Client: A single aspartate is the only acidic residue in the site this nanobody faces. The target is the acetolactate synthase small subunit from Coriobacteriia, possibly just one domain of it.

Target sequence: MDKVLSVENFTLSIIVANRAGALSRVTGLFSRRGYNIDTLTVSPMVEDVTMSRIIMTSSGDEATRKQIIKQLDKLFDVKEVKLI

Starting nanobody: DVQLVESGGGLVQAGGSLGLSCAASGTTYKIFMPGWYRQAPGKQREMVATSYSDGTLYYADSAKGRFTISRDNAKNTVYLQMNSLKPEDTAVYYCNYLFNLGGGEYTLYWGQGTQVTVSS

The predicted pose of the binder on its target:
Amino acid sequence: MDKVLSVENFTLSIIVANRAGALSRVTGLFSRRGYNIDTLTVSPMVEDVTMSRIIMTSSGDEATRKQIIKQLDKLFDVKEVKLI
Amino acid sequence: DVQLVESGGGLVQAGGSLGLSCAASGTTYKIFMPGWYRQAPGKQREMVATSYSDGTLYYADSAKGRFTISRDNAKNTVYLQMNSLKPEDTAVYYCNYLFNLGGGEYTLYWGQGTQVTVSS
């Protein structure tokens, strides 16, 4: 079985609308689905203060990472999710 | 320096209770979305309880009905009351806080962990 079975750390850059509840909805996704959050920082974007960037590190296998990105992309508040 | 310190862990027999506390020091920042997590040997850290910014409480299925998260904002302290403990609750318990730093900035801090051991 050559599929990735190990837990690996990864970092996401998430651009969200800077509106009430946006951060809670992103972090709530992780809590409700049991996804791990190792670190998290949020800052308003210099280019557009109506947007904020979340830099988050998490852990999981490849399937978990792909599912996290997929679920984040579905959130109304989320404009972009990138693996970095 | 901001520090999160868990306390209240220890050894308890199955069916027993423990109250954990997590105190934040070195800051005037307000606690935003505190949570409790645990990690058993050889396992990934998992969420146990989280208090959302709107006051809504969420518990992992393994904790529902047995564990209660609460907070005392005046003391910058969050608690986890654990009842009806089982051997599978044995883990290092960590608190975390998402702190509002002002200016639209937030950051997550983790505590050092406290050991809870439940014997059969």

How do they meet?

Consultant: Every structure and outcome here is computed, and none of these binders has been made or tested. Numbering is sequential along each chain, not by an antibody scheme.

That aspartate, target Asp38, forms a salt bridge with binder Arg45. In the binder's CDR3 loop, Tyr106 and Leu108 make backbone hydrogen bonds to Val42 and Leu40 on a target strand, while CDR1 and CDR2 cover a helical surface from target Leu23 to Arg32. Each mutant is built on, and compared with, the best design so far, called the template.

Client: Is it true, as my colleague thinks, that the binder's p.Gly104Arg mutant binds more poorly than the template?

Consultant: Yes, predicted binding is weaker, so the template stays. Gly104 in CDR3 only grazes target Val42, Ser43 and Pro44. Arginine rests against target Asn18 and Pro44 and hydrogen-bonds to Asn18 and the Val49 backbone. Added contacts don't explain a loss; perhaps the loop needs glycine's backbone freedom.

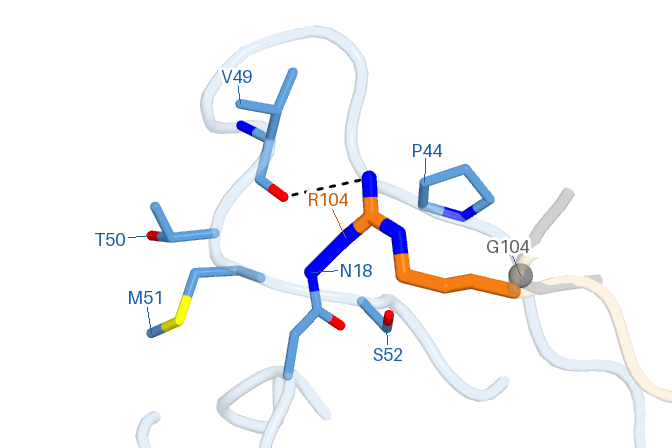
The p.Gly104Arg edit, with the old residue gray, the new one orange, and target residues including Asn18, Pro44 and Val49 blue. The close-ups each come from a single predicted structure, whose polar contacts are dashed; some don't hold up in repeat predictions, and the text doesn't count them.

Client: Can you tell me whether p.Tyr106Phe with p.Thr107Gln damages the interface?

Consultant: No, the pair is predicted to benefit binding, and this mutant becomes the template. Phe106 keeps tyrosine's packing against target Leu23 and Val42 and its backbone bond. Gln107 settles against target Thr41, which threonine hardly reaches. Shedding a hydroxyl beside nonpolar residues may help, as may the longer neighbor, but their contributions can't be separated.

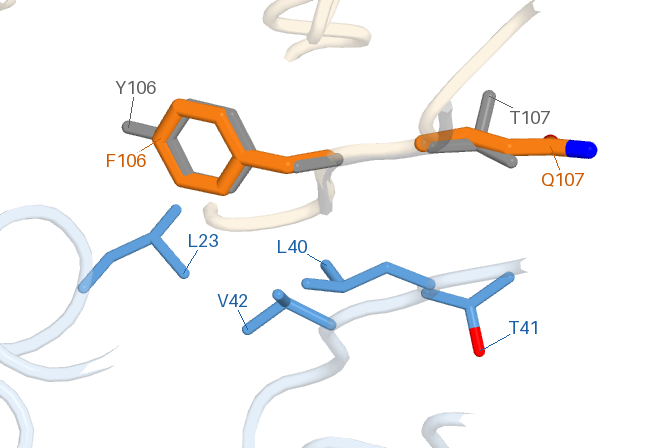
The edits p.Tyr106Phe and p.Thr107Gln, with target Leu23, Leu40, Thr41 and Val42.

Client: In which direction does p.Tyr52Leu shift affinity?

Consultant: Upward; predicted affinity rises, and Leu52 joins the template. Both side chains at this CDR2 position lie against Gly28 on the target helix. Glycine leaves a helix surface open to close packing, but the unchanged contact doesn't explain the gain.

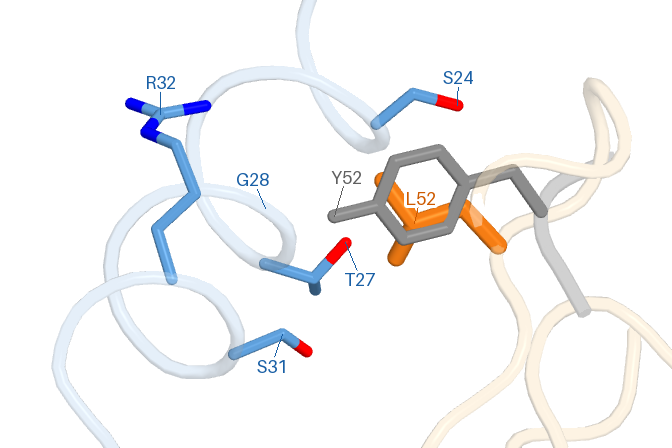
The p.Tyr52Leu edit, with target Ser24, Thr27, Gly28, Ser31 and Arg32.

Client: What's the binding verdict on p.Gly104Val?

Consultant: Unfavorable: much weaker predicted binding. Val104 and its neighbor Glu105 now lean on target Pro44, but binder Leu98 loses target Leu40. Branched valine restricts the backbone, which fits the idea that this loop needs glycine.

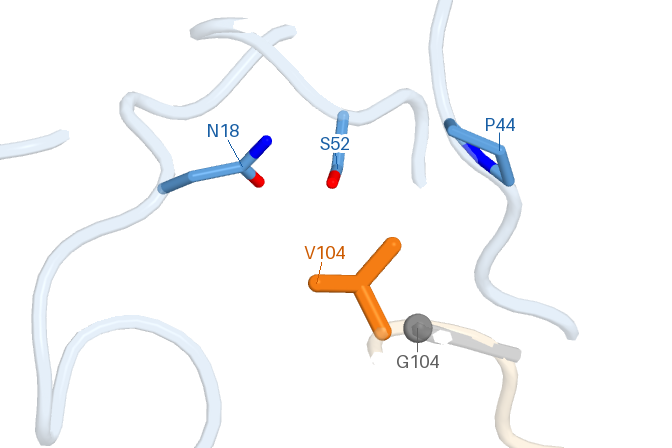
The p.Gly104Val edit beside target Asn18, Pro44 and Ser52.

Client: How would you describe the impact of p.Phe32Tyr with p.Gly104Tyr?

Consultant: Strongly negative, as modelled. Phe32 in CDR1 covers target Leu23 and Ser24, whereas Tyr32 just brushes Leu23. Tyr104 reaches target Asn18, but binder Ser53, Leu98 and Gln107 lose their contacts with target Ser24, Leu40 and Thr41, respectively. Either edit could be responsible.

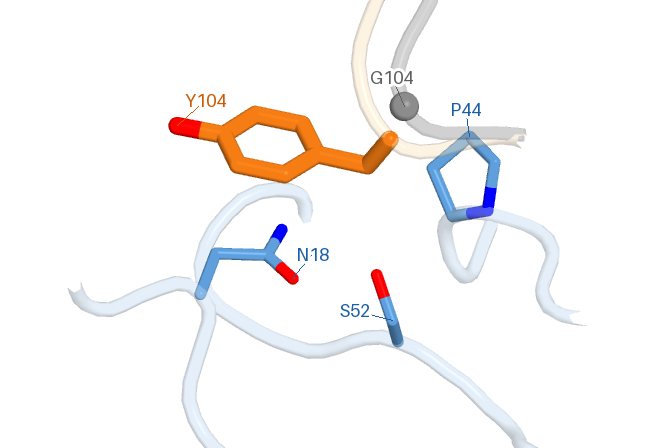
The p.Gly104Tyr edit beside target Asn18, Pro44 and Ser52.

Client: Gain, loss or no change from p.Gly103Pro?

Consultant: A large predicted loss. Either residue only skims target Pro44, yet binder Phe32 comes off target Leu23, Leu98 off Leu40, and Leu108 off Ile37. Proline's rigid ring may reshape CDR3 and loosen nonpolar packing farther away.

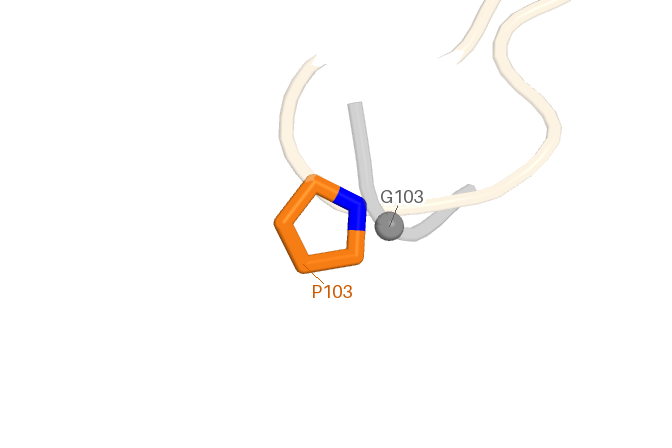
The p.Gly103Pro edit, with no target residue near enough to draw.

Client: My colleague expects p.Phe32Asn with p.Gln107Ala to bind more poorly than the template. Is that so?

Consultant: Yes, far more poorly by prediction. The edits remove the ring covering target Leu23 and Ser24 and shorten the side chain lying on target Thr41. The mutant has no reliable placement, so its contacts are unknown, and neither edit can be singled out.

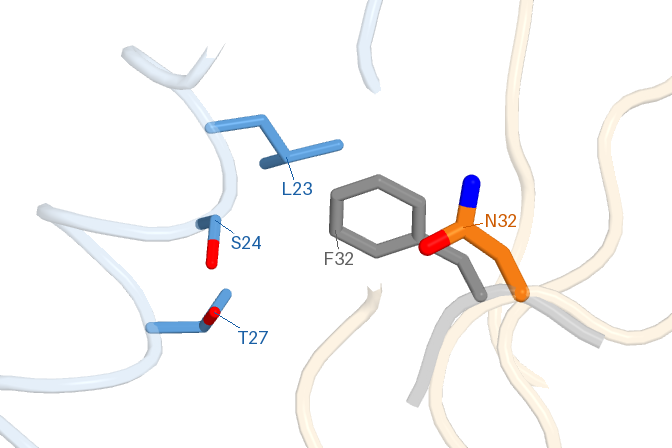
The p.Phe32Asn edit, with target Leu23, Ser24 and Thr27.

Client: Does p.Leu108Ser damage the interface?

Consultant: Yes, binding is expected to suffer badly. Leu108 lies across target Ile37, Thr39 and Leu40. Serine instead hydrogen-bonds to the Ile37 backbone, and its own backbone pairs with target Asp38 rather than Leu40. The binder shifts, gaining some packing elsewhere but losing its Arg45 salt bridge. Leucine's nonpolar bulk probably helps hold the strands in register.

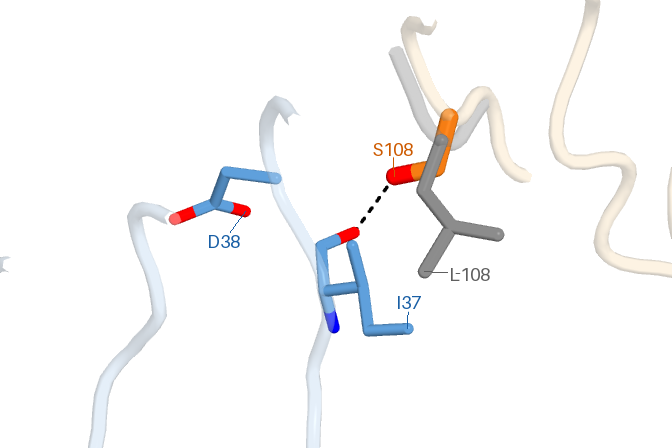
The p.Leu108Ser edit near target Ile37 and Asp38, with the old binder laid onto the new pose.

Client: Which way does affinity move with p.Leu52Phe and p.Phe106Tyr?

Consultant: Downward; predicted affinity drops sharply. Phe52 touches target Thr27 as well as Gly28, while binder Ser53 loses its hydrogen bond to target Ser24. Tyr106 still meets target Leu23 and Val42 but lacks the backbone bond to Val42. The missing bonds may matter, though this pair alone can't show which edit costs more.

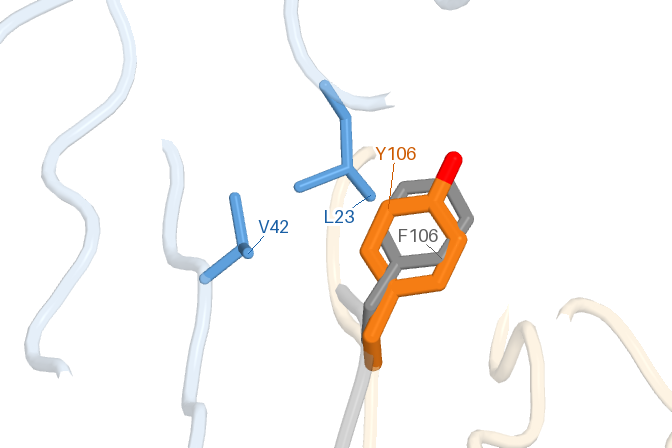
The p.Phe106Tyr edit, with target Leu23 and Val42.

Client: What's the verdict on p.Ser53Arg with p.Gly103Ala?

Consultant: Unfavorable: far weaker computed binding, with no dependable pose. Ser53 offers target Ser24 a compact hydrogen-bonding partner, and arginine may be too long for that spot. Alanine might also stiffen CDR3 near target Pro44. Both explanations are guesses.

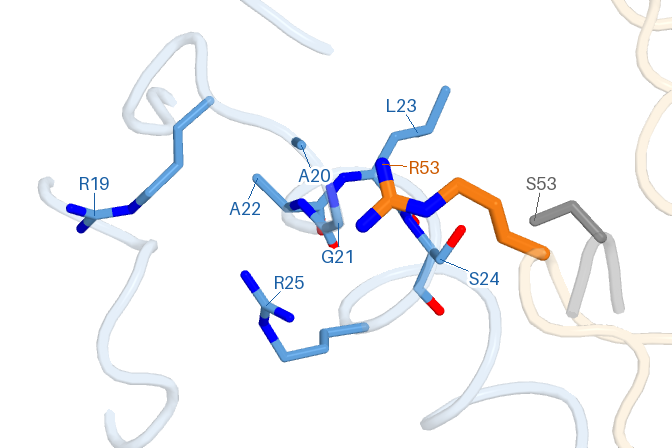
The p.Ser53Arg edit near target Arg19 through Arg25, with the mutant laid onto the template's pose.

Client: What impact does p.Tyr58Ser have on binding?

Consultant: A very negative one, in the prediction. Tyr58 in CDR2 rests on target Ser31 and Arg32, while serine makes no lasting contact. Binder Leu52 also leaves target Gly28, and binder Leu98 leaves target Leu40. The large ring seems to brace the binder against the helix.

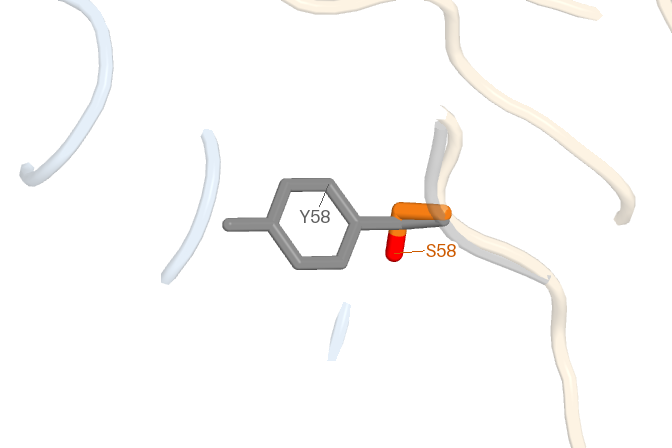
The p.Tyr58Ser edit, with the old binder laid onto the new pose and no target residue close enough to draw.

Client: Gain, loss or no change from p.Leu98Tyr with p.Phe106Leu?

Consultant: A heavy predicted loss. In the template, Leu98 meets target Leu40, and Phe106 meets target Leu23 and Val42. The mutant can't be placed with confidence. Tyrosine may crowd one spot, or leucine underfill the other.

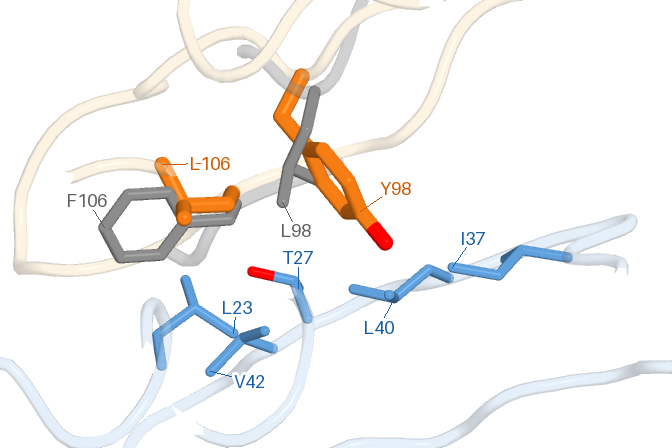
The edits p.Leu98Tyr and p.Phe106Leu on the template's pose, with target Leu23, Thr27, Ile37, Leu40 and Val42.

Client: Would p.Phe106Ile with p.Leu108Asn bind more poorly than the template, as my colleague supposes?

Consultant: Yes, modelled binding is far poorer, and no trustworthy pose emerges. Both original residues pair with the target strand, at Val42 and Leu40, while covering nonpolar side chains. Isoleucine changes the shape and asparagine adds polarity, so either could undermine that arrangement.

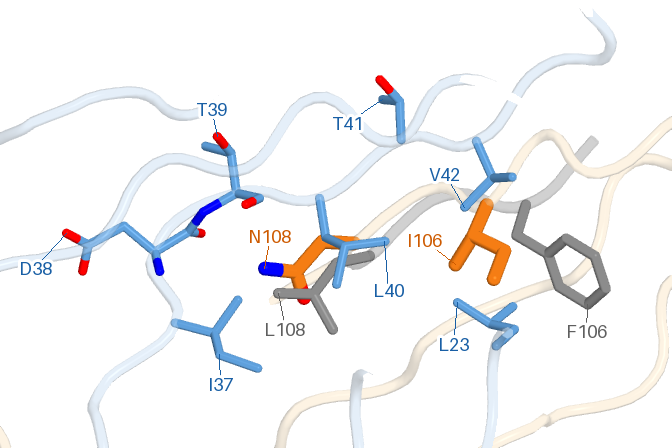
The edits p.Phe106Ile and p.Leu108Asn on the template's pose, with target Leu23 and Ile37 through Val42.

Client: Can you say whether p.Phe32Thr with p.Leu98Glu harms the interface?

Consultant: Yes, predicted binding suffers greatly. The binder adopts a different pose, with Thr32 against target Met45 and Glu47. Its Glu98 forms a salt bridge with target Arg53 but sits close to the like charge of target Glu80. Removing the nonpolar partners of target Leu23 and Leu40 plausibly makes the original site less attractive.

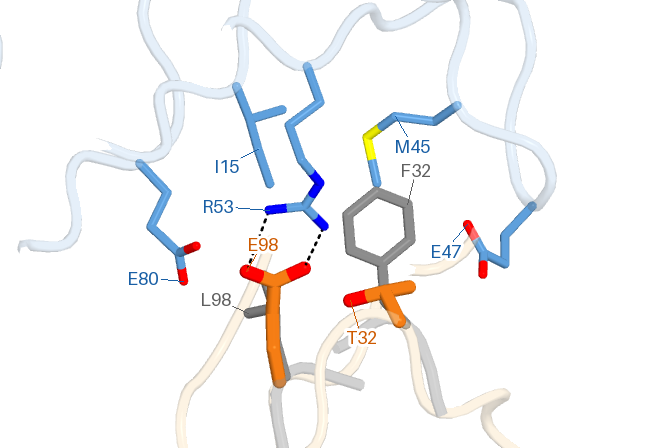
The edits p.Phe32Thr and p.Leu98Glu near target Met45, Glu47, Arg53 and Glu80, with the old binder laid onto the new pose.

Client: In which direction does p.Tyr58His move affinity?

Consultant: Downward; computed affinity falls steeply. Histidine keeps the contact with target Arg32 but not Ser31, and binder Leu98 again loses target Leu40. A smaller, more polar ring apparently can't span both helix residues.

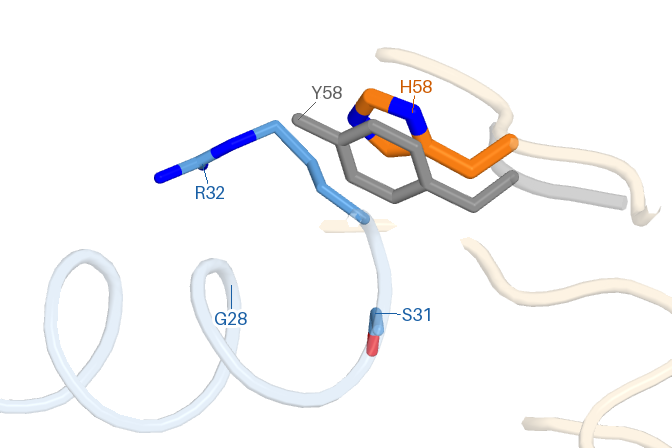
The p.Tyr58His edit, with target Gly28, Ser31 and Arg32.

Client: And the binding verdict on p.Tyr58Asp?

Consultant: Unfavorable: much weaker predicted binding. Aspartate forms a salt bridge with target Arg32 but gives up target Ser31, which also loses its hydrogen bond with binder Thr50. Binder Leu98 leaves target Leu40 too. Together, the serine, histidine and aspartate mutants suggest that tyrosine's broad coverage is worth more here than a charge pair.

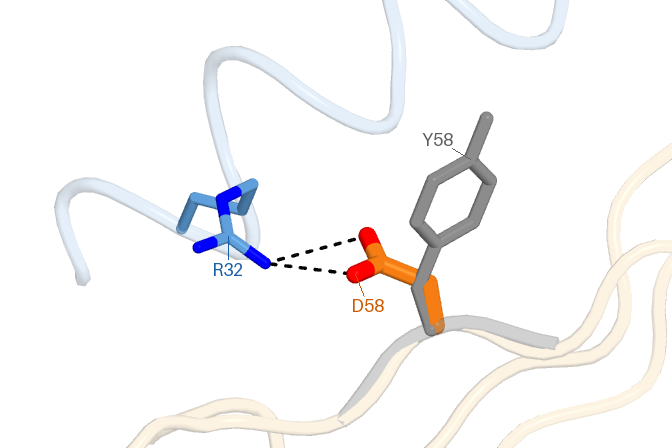
The p.Tyr58Asp edit beside target Arg32, with the old binder laid onto the new pose.

Client: How would you describe the impact of p.Pro34Ala?

Consultant: Positive, by prediction, and this mutant becomes the template. Neither residue at this CDR1 position holds a steady contact with the target, and binder Leu52 loses its packing against target Gly28, so contacts don't explain the gain. Alanine restores a backbone amide hydrogen and may ease the nanobody's own fold.

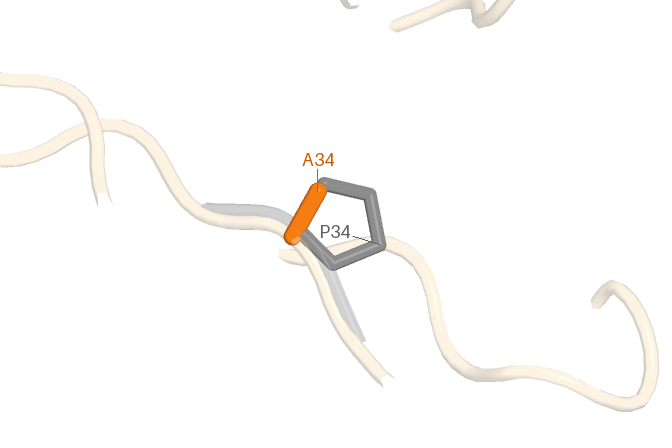
The p.Pro34Ala edit, with no target residue within drawing range.

Client: Gain, loss or no change from p.Leu52Phe alone?

Consultant: No real predicted change, so the template keeps Leu52. Leucine now only grazes the helix. Phenylalanine presses on target Thr27 and Ser31, but binder Met33 loses Thr27, perhaps an even trade. This points toward Tyr106, or the combination, in the earlier paired loss, although the template has since changed.

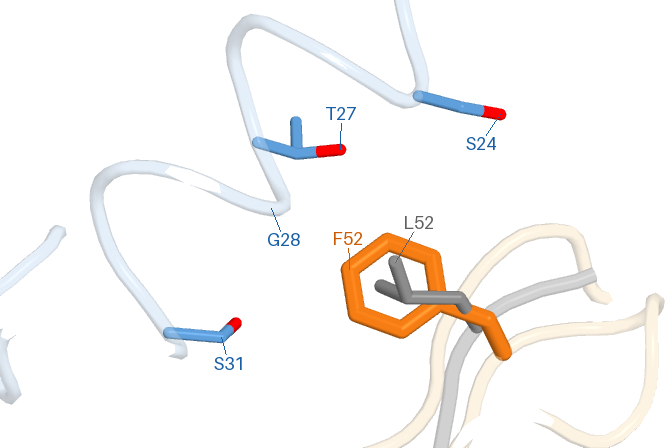
The p.Leu52Phe edit, with target Ser24, Thr27, Gly28 and Ser31.

Client: Which design comes out best overall?

Consultant: The one carrying p.Pro34Ala, p.Tyr52Leu, p.Tyr106Phe and p.Thr107Gln. It is predicted to bind far better than the starting nanobody, with a confidently modelled interface.

Final sequence: DVQLVESGGGLVQAGGSLGLSCAASGTTYKIFMAGWYRQAPGKQREMVATSLSDGTLYYADSAKGRFTISRDNAKNTVYLQMNSLKPEDTAVYYCNYLFNLGGGEFQLYWGQGTQVTVSS

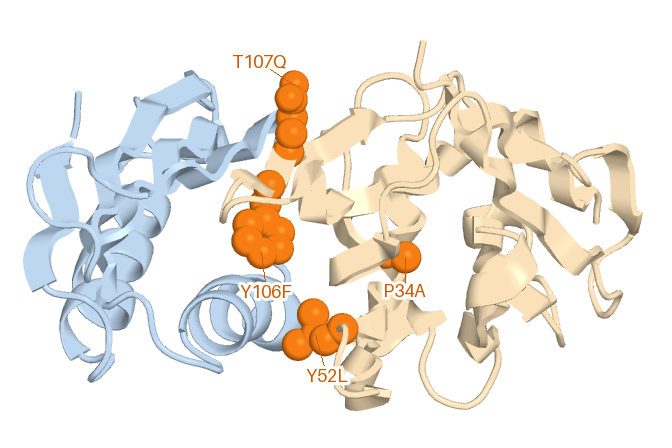
The whole final complex, with the target pale blue, the binder pale orange, and side chains that differ from the start as orange spheres.

Client: What does this target want from a binder?

Consultant: The predictions favor a CDR3 paired with the target strand and backed by nonpolar side chains: binder Phe106 on target Leu23 and Val42, and binder Leu98 and Leu108 on target Leu40. Alongside, binder Gln107 reaches target Thr41, and framework Arg45 pairs with target Asp38.

Against the helix, they favor broad aromatic rings, with binder Phe32 on target Leu23 and binder Tyr58 across target Ser31 and Arg32. The evidence for binder positions 32, 98, 106 and 107 comes only from paired edits. Within the binder, position 52 does better with leucine than tyrosine and tolerates phenylalanine, while position 34 prefers alanine to proline.

They disfavor replacing binder Gly103 or Gly104, shrinking Tyr58, or making Leu108 polar. Extra hydrogen bonds or a new salt bridge do not ensure better predicted binding, so the safer course is to preserve the strand pairing and the packing around it.